The DUF4259 domain-containing protein from Actinomadura posed a two-sided problem. Its binding site was crowded with acidic side chains, yet beside them lay a greasy patch of aliphatic and aromatic residues. A binder therefore had to answer dense negative charge while also burying nonpolar surface. The starting point was a 71-residue minibinder rich in arginine and lysine. The structures were computed models, and whether an edit raised, lowered or preserved binding was likewise judged by computation, not measured.

Target sequence (possibly one domain of the full protein): MGPFDNDSALDLLDELDEDPDEAVARLRAVMGRVLDGRAGESAMDRAVAAACLVAARVEPGVTDSPDAAELLERVPFAVDEELRDLAGRVFARAFAAGDDEWRAQWEAVGALPDVEAGLAPYRRVL
Starting binder: MRSRRRRRRRKERQKLFQEAADRYFDGLETGSAEEPLEEIKKLLKTASSQEIKSFKAVFLRAKYRGLLRRQ

In the starting model, binder helix 1 lay along the acidic side: R7 paired with target D14, R10 with D67, and K11 with D11. Binder helix 3 covered the rest, with L60 against target M1 and V109, R61 reaching E41, D45, Q105 and W106, and Y64 meeting E101, Q105 and A108. Each candidate was built on the best design so far, the incumbent, and replaced it only if predicted to bind better.

The complex between the target and the R10K variant was predicted to bind about as tightly as the incumbent, which was kept. R10, on binder helix 1, had formed a salt bridge with target D67. K10 kept that salt bridge and also packed against target L10. Both side chains are positively charged, which probably explains why the exchange cost so little.

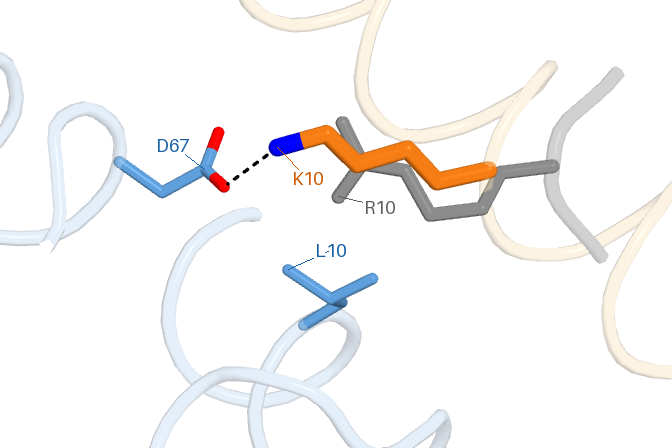
Close-up of R10K, with the old side chain in gray, the new one in orange and target residues L10 and D67 in blue. Only one of the repeated predictions is pictured each time, with dashes for its possible hydrogen bonds; the description keeps to bonds found in a majority of the models.

The modeled complex suggested that R61Q, versus the incumbent, greatly loosened binding to the target, so the incumbent stayed. R61, on binder helix 3, had made salt bridges with target E41 and D45, a hydrogen bond to Q105, and packing contacts with E41, Q105 and W106. The model gave Q61 no reliable placement. Glutamine is polar but uncharged, so the likely loss was the charge pairing with the two acids.

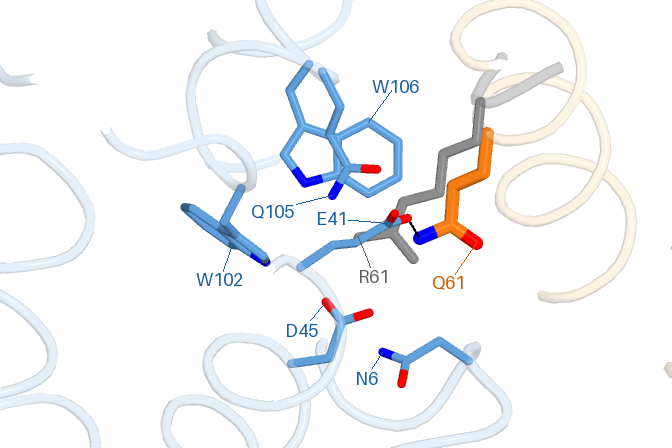
Close-up of R61Q, with target residues N6, E41, D45, W102, Q105 and W106.

By prediction, Q50N appeared to be roughly neutral, and the incumbent was retained. Q50, on binder helix 3, had hydrogen-bonded to target D67. The shorter N50 only grazed target D5 and P66. Elsewhere, binder R7 gained a salt bridge with target D17 and packed against D67, which may have offset the lost hydrogen bond.

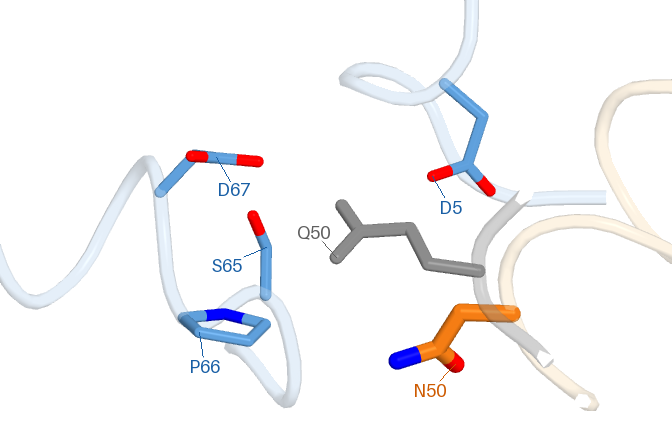
Close-up of Q50N, with target residues D5, S65, P66 and D67.

With S54K and L60Q in place, the binder was predicted to underperform the incumbent by a wide margin, and neither edit was carried forward. Both positions are on binder helix 3. S54 had packed against target D5; K54 still did, and added a salt bridge with D67. L60 had packed against target M1 and V109, and Q60 touched the same two residues. Binder S3 lost its hydrogen bond to target E70, and Y64 lost its packing on E101. A polar side chain in a greasy contact is a plausible cost, but the pair was tested together, so the blame could not be assigned.

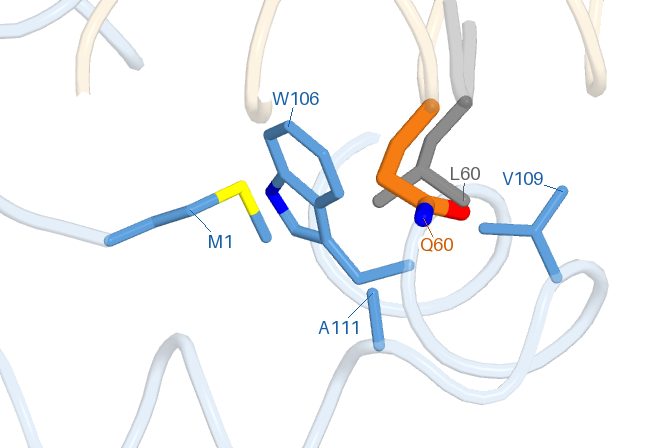
Close-up of L60Q, with target residues M1, W106, V109 and A111.

Entry — Y64E, binder against the target: a large predicted regression from the incumbent, which was kept. Y64, on binder helix 3, had hydrogen-bonded to target E101 and packed against E101, Q105 and A108. E64 could not be placed with confidence. The edit removed an aromatic ring and put a negative charge where the target already had one, so repulsion from E101 probably contributed.

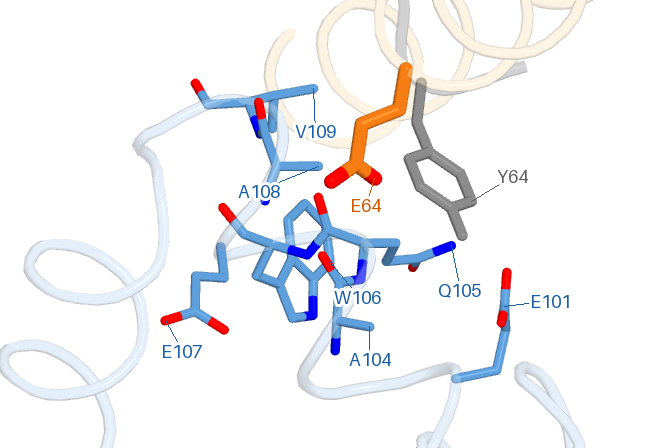
Close-up of Y64E, laid onto the earlier design's pose, with target residues E101, A104, Q105, W106, E107, A108 and V109.

Bearing the R7Y substitution, the binder was predicted to bind the target more strongly, and it became the new incumbent. R7, on binder helix 1, had formed a salt bridge with target D14, whereas Y7 made only slight contact with D11 and D14. The larger change was at binder R10, which gave up D67 and formed salt bridges with target D7, D11 and D14. Binder S3 lost its hydrogen bond to E70, and L60 its contact with M1. The new charge pairs of R10 may account for the gain, since Y7 itself did little.

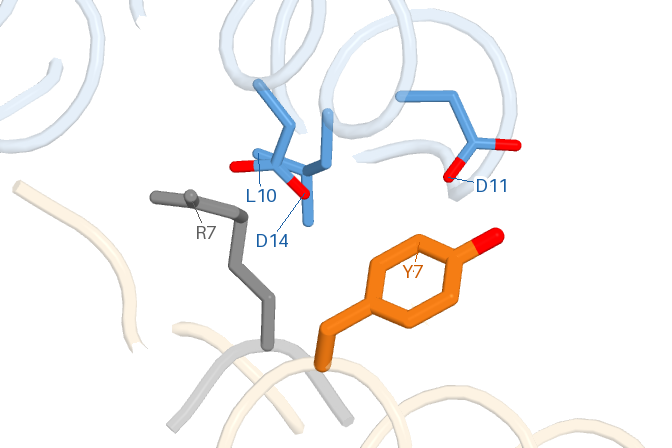
Close-up of R7Y, with target residues L10, D11 and D14.

The complex between the target and the Q50R variant was predicted to bind about as tightly as the incumbent, so Q50 stayed. In the new incumbent, Q50 made only passing contact with target P66 and D67. R50 packed against target L10 and formed a salt bridge with D67. The contacts do not explain why these additions brought no predicted benefit.

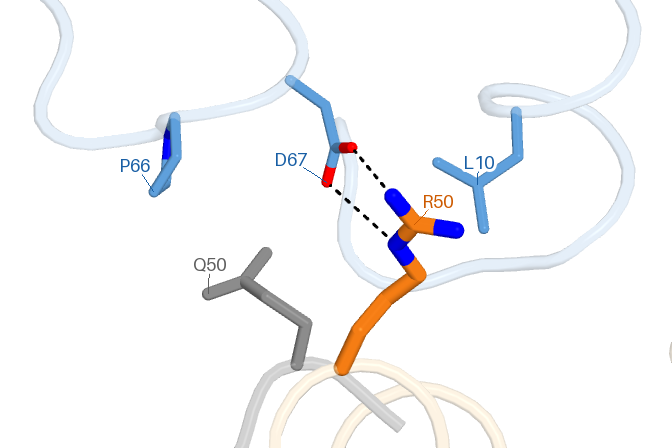
Close-up of Q50R, with target residues L10, P66 and D67.

The modeled complex suggested that R10K and R61K, versus the incumbent, loosened binding to the target, and both were set aside. On binder helix 1, R10 had paired with target D7, D11 and D14 and packed on L10; K10 kept the L10 contact but paired only with D67. On helix 3, K61 kept the salt bridges of R61 with E41 and D45 and its packing, but not its hydrogen bond to Q105. The binder also shifted, bringing its R6 close to the like-charged target R74. Either edit, or both, could have been responsible.

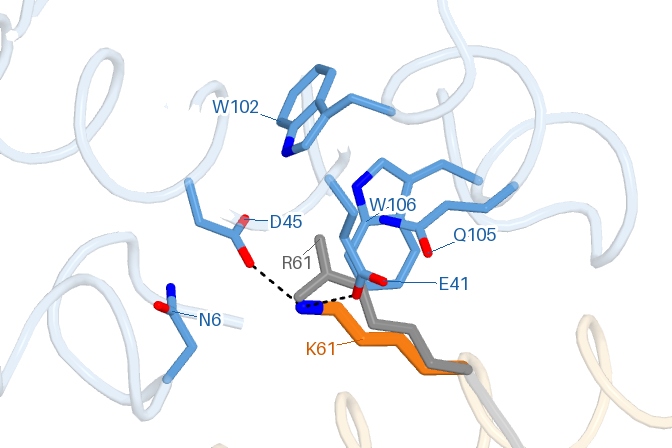
Close-up of R61K, with target residues N6, E41, D45, W102, Q105 and W106.

By prediction, L60G appeared to compromise binding severely, and the incumbent held. L60, on binder helix 3, had packed against target W106 and V109. The model was not confident of the position around G60. Glycine has no side chain to fill this nonpolar contact, which is the likeliest reason for the loss.

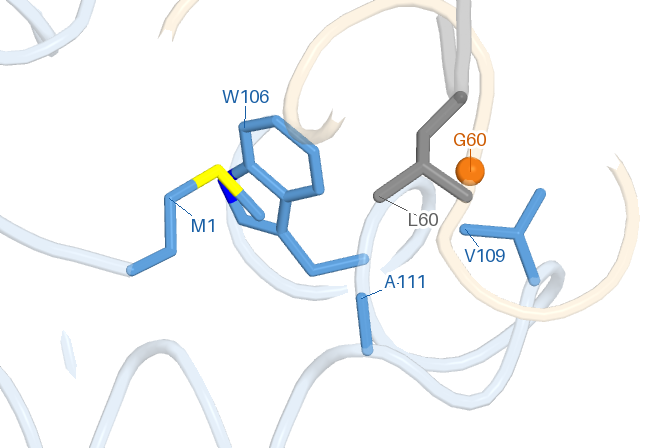
Close-up of L60G, laid onto the earlier design's pose, with target residues M1, W106, V109 and A111.

With R10Q in place, the binder was predicted to fall far short of the incumbent, and R10 was kept. The salt bridges from binder R10 to target D7, D11 and D14 disappeared, leaving Q10 with faint contact to L10 and D67. Binder R6 gained salt bridges with target D67 and E70, but K11 lost its own with D7. Loss of positive charge beside a cluster of acids probably explains the drop.

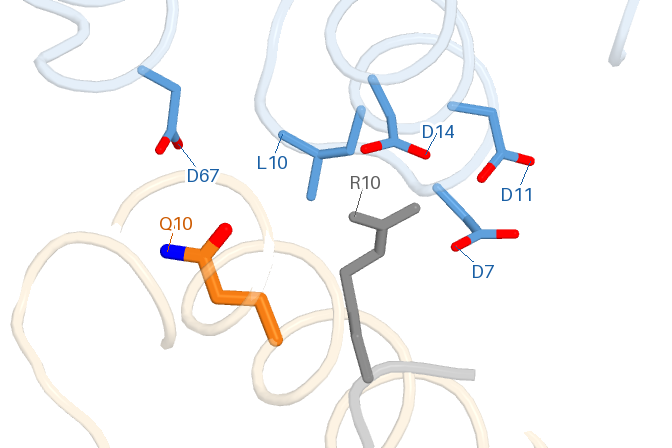
Close-up of R10Q, with target residues D7, L10, D11, D14 and D67.

Entry — K11M with Y64F, binder against the target: a large predicted regression from the incumbent, which was unchanged. K11, on binder helix 1, had formed salt bridges with target D7 and D11. Y64, on helix 3, had hydrogen-bonded to E101 and packed on E101, Q105 and A108. Neither M11 nor F64 was placed reliably. One edit removed a charge and the other a hydroxyl group, and the test could not separate their effects.

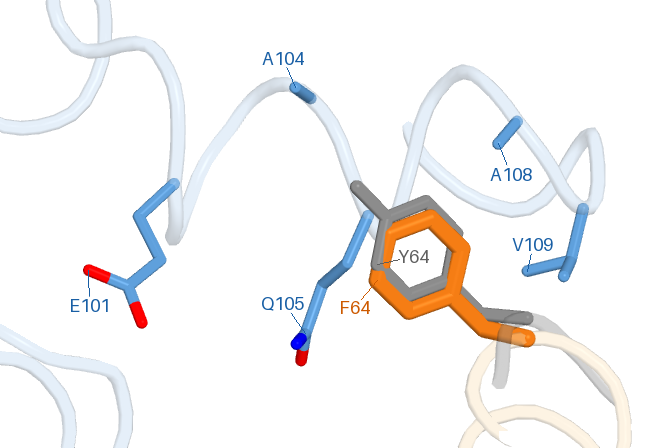
Close-up of Y64F, with target residues E101, A104, Q105, A108 and V109.

Bearing the S54D substitution, the binder was predicted to bind the target much less strongly, so S54 remained. In the incumbent, the side chain of S54 on binder helix 3 hydrogen-bonded to the backbone of target D5, and the two residues also shared a backbone-to-backbone hydrogen bond. D54 had no dependable position. Adding a negative charge next to target D5 probably introduced repulsion.

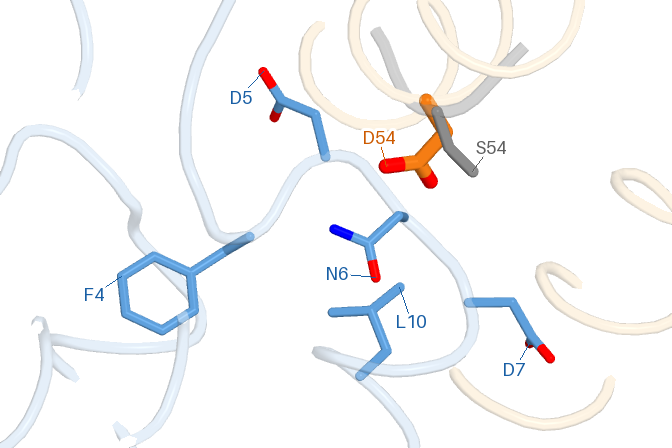
Close-up of S54D, with target residues F4, D5, N6, D7 and L10.

The complex between the target and the variant carrying M1D and K11V was predicted to bind far less tightly than the incumbent, and neither edit was kept. Binder M1, in the leading loop, had used its backbone to hydrogen-bond to target D17. K11 had paired with target D7 and D11. D1 and V11 were both left without a trustworthy placement. Each edit made the binder less positive in front of an acidic surface, but their separate costs remained unknown.

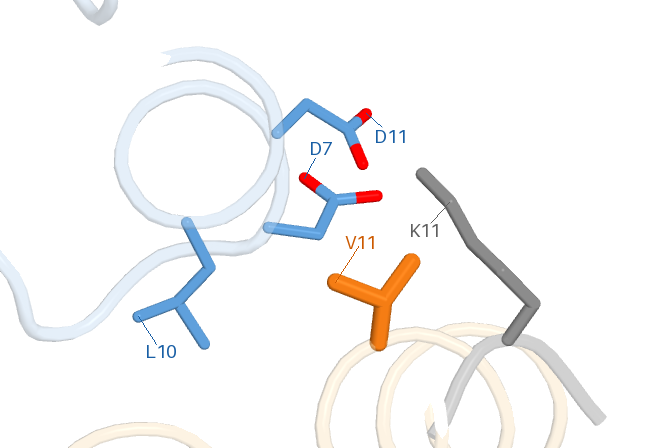
Close-up of K11V, with target residues D7, L10 and D11.

The modeled complex suggested that R61K, versus the incumbent, loosened binding to the target, so R61 was retained. This time the edit was alone. K61 kept the salt bridges with target E41 and D45 and the packing on E41, Q105 and W106, but lost the hydrogen bond to Q105. The binder shifted again: R10 lost its pairing with D7 and D11, and R6 came close to target R74. Positive charge alone apparently did not replace everything that arginine provided.

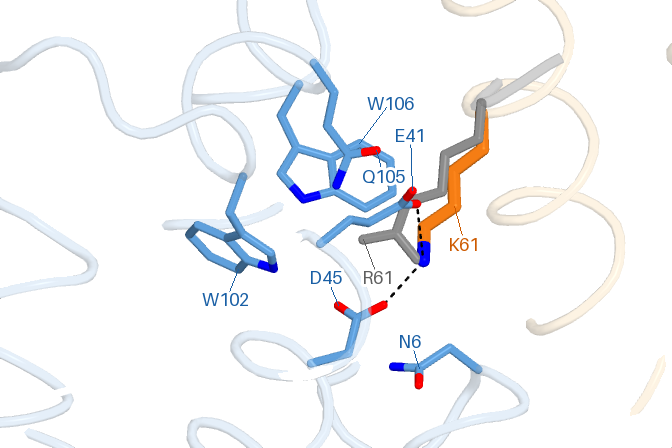
Close-up of R61K as a single edit, with target residues N6, E41, D45, W102, Q105 and W106.

By prediction, R2T appeared to be roughly neutral, and the incumbent was kept. R2, in the binder's leading loop, had formed salt bridges with target D14, D67 and E70. T2 made no lasting contact with the target, while binder Q50 came to pack on L10. Losing three charge pairs at so little predicted cost suggested that they had contributed little.

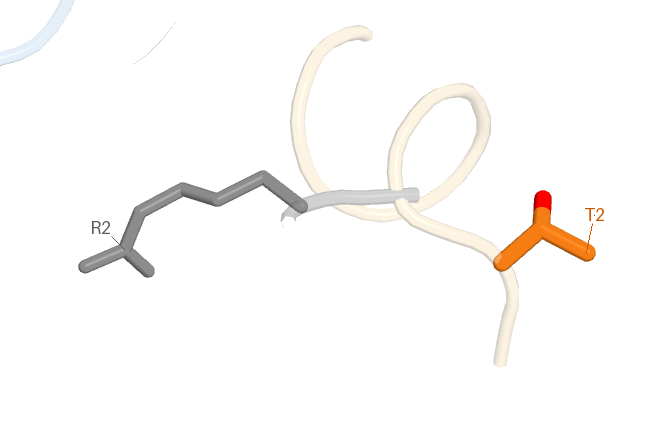
Close-up of R2T, with the old binder laid onto the new pose and no target residue close enough to be drawn.

With R10Y in place, the binder was predicted to underperform the incumbent by a wide margin, and R10 stayed. Y10 still packed on target L10, but the salt bridges with D7, D11 and D14 were gone. An uncharged ring probably could not make up for the lost positive charge.

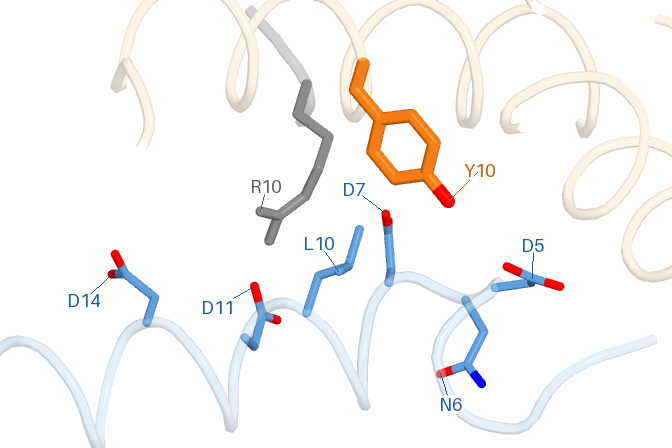
Close-up of R10Y, with target residues D5, N6, D7, L10, D11 and D14.

Entry — Q50R with S54N, binder against the target: a predicted improvement on the incumbent, which it replaced. On binder helix 3, Q50 had barely met target P66 and D67; R50 formed salt bridges with D7, D11 and D14, hydrogen-bonded to the backbone of D7, and packed on L10. S54 had bonded to the backbone of D5; N54 instead hydrogen-bonded to the backbone of D7 and packed on N6 and D7. Binder K53 also gained a salt bridge with D67. Q50R alone had been roughly neutral on the same background, so the gain appeared to need S54N, by itself or in combination.

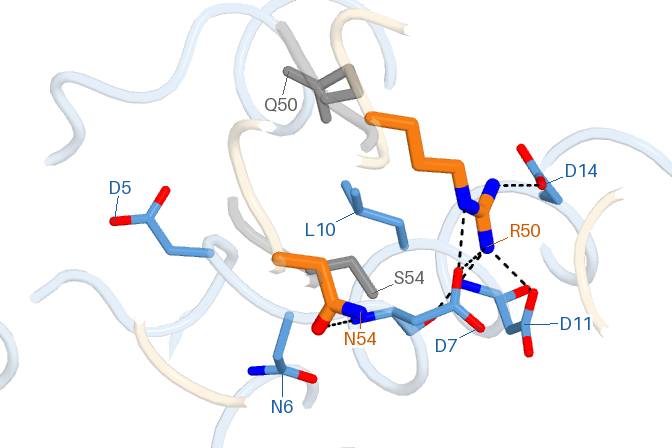
Close-up of Q50R and S54N, with the old binder laid onto the new pose and target residues D5, N6, D7, L10, D11 and D14.

The overall best design therefore carried R7Y, Q50R and S54N, and was predicted to bind far better than the starting binder.

Final binder: MRSRRRYRRRKERQKLFQEAADRYFDGLETGSAEEPLEEIKKLLKTASSREIKNFKAVFLRAKYRGLLRRQ

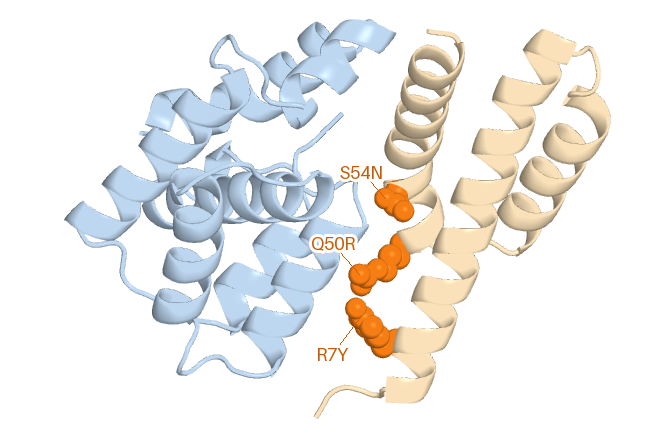
The whole final complex, with the target in pale blue, the binder in pale orange and the side chains that differ from the start as orange spheres.

Taken together, the predictions favored a binder that set positive charge against the target's acids and kept a nonpolar and aromatic contact beside them. At position 10, they favored a positive side chain facing D7, D11 and D14: glutamine and tyrosine both cost heavily, while lysine was tolerated in the starting design but not tested alone later. Position 61 favored arginine, with lysine worse and glutamine far worse, in keeping with its contacts to E41, D45, Q105 and W106.

Position 60 favored a nonpolar side chain against W106 and V109. Glycine failed there alone, though glutamine was tried only alongside another edit. Position 64 favored tyrosine over glutamate near E101, Q105 and A108; the value of its hydroxyl group stayed unresolved. K11 probably mattered for pairing with D7 and D11, but both replacements were tested in pairs.

Positions 50 and 54 were best as arginine and asparagine together, facing D7 and its neighbors. Position 50 tolerated single edits, whereas aspartate at 54 was strongly disfavored. Tyrosine was preferred to arginine at position 7, and the charge at position 2 seemed dispensable. The clearest things to avoid were new acidic side chains facing the target's acids, loss of charge at positions 10 and 61, and an empty space at position 60.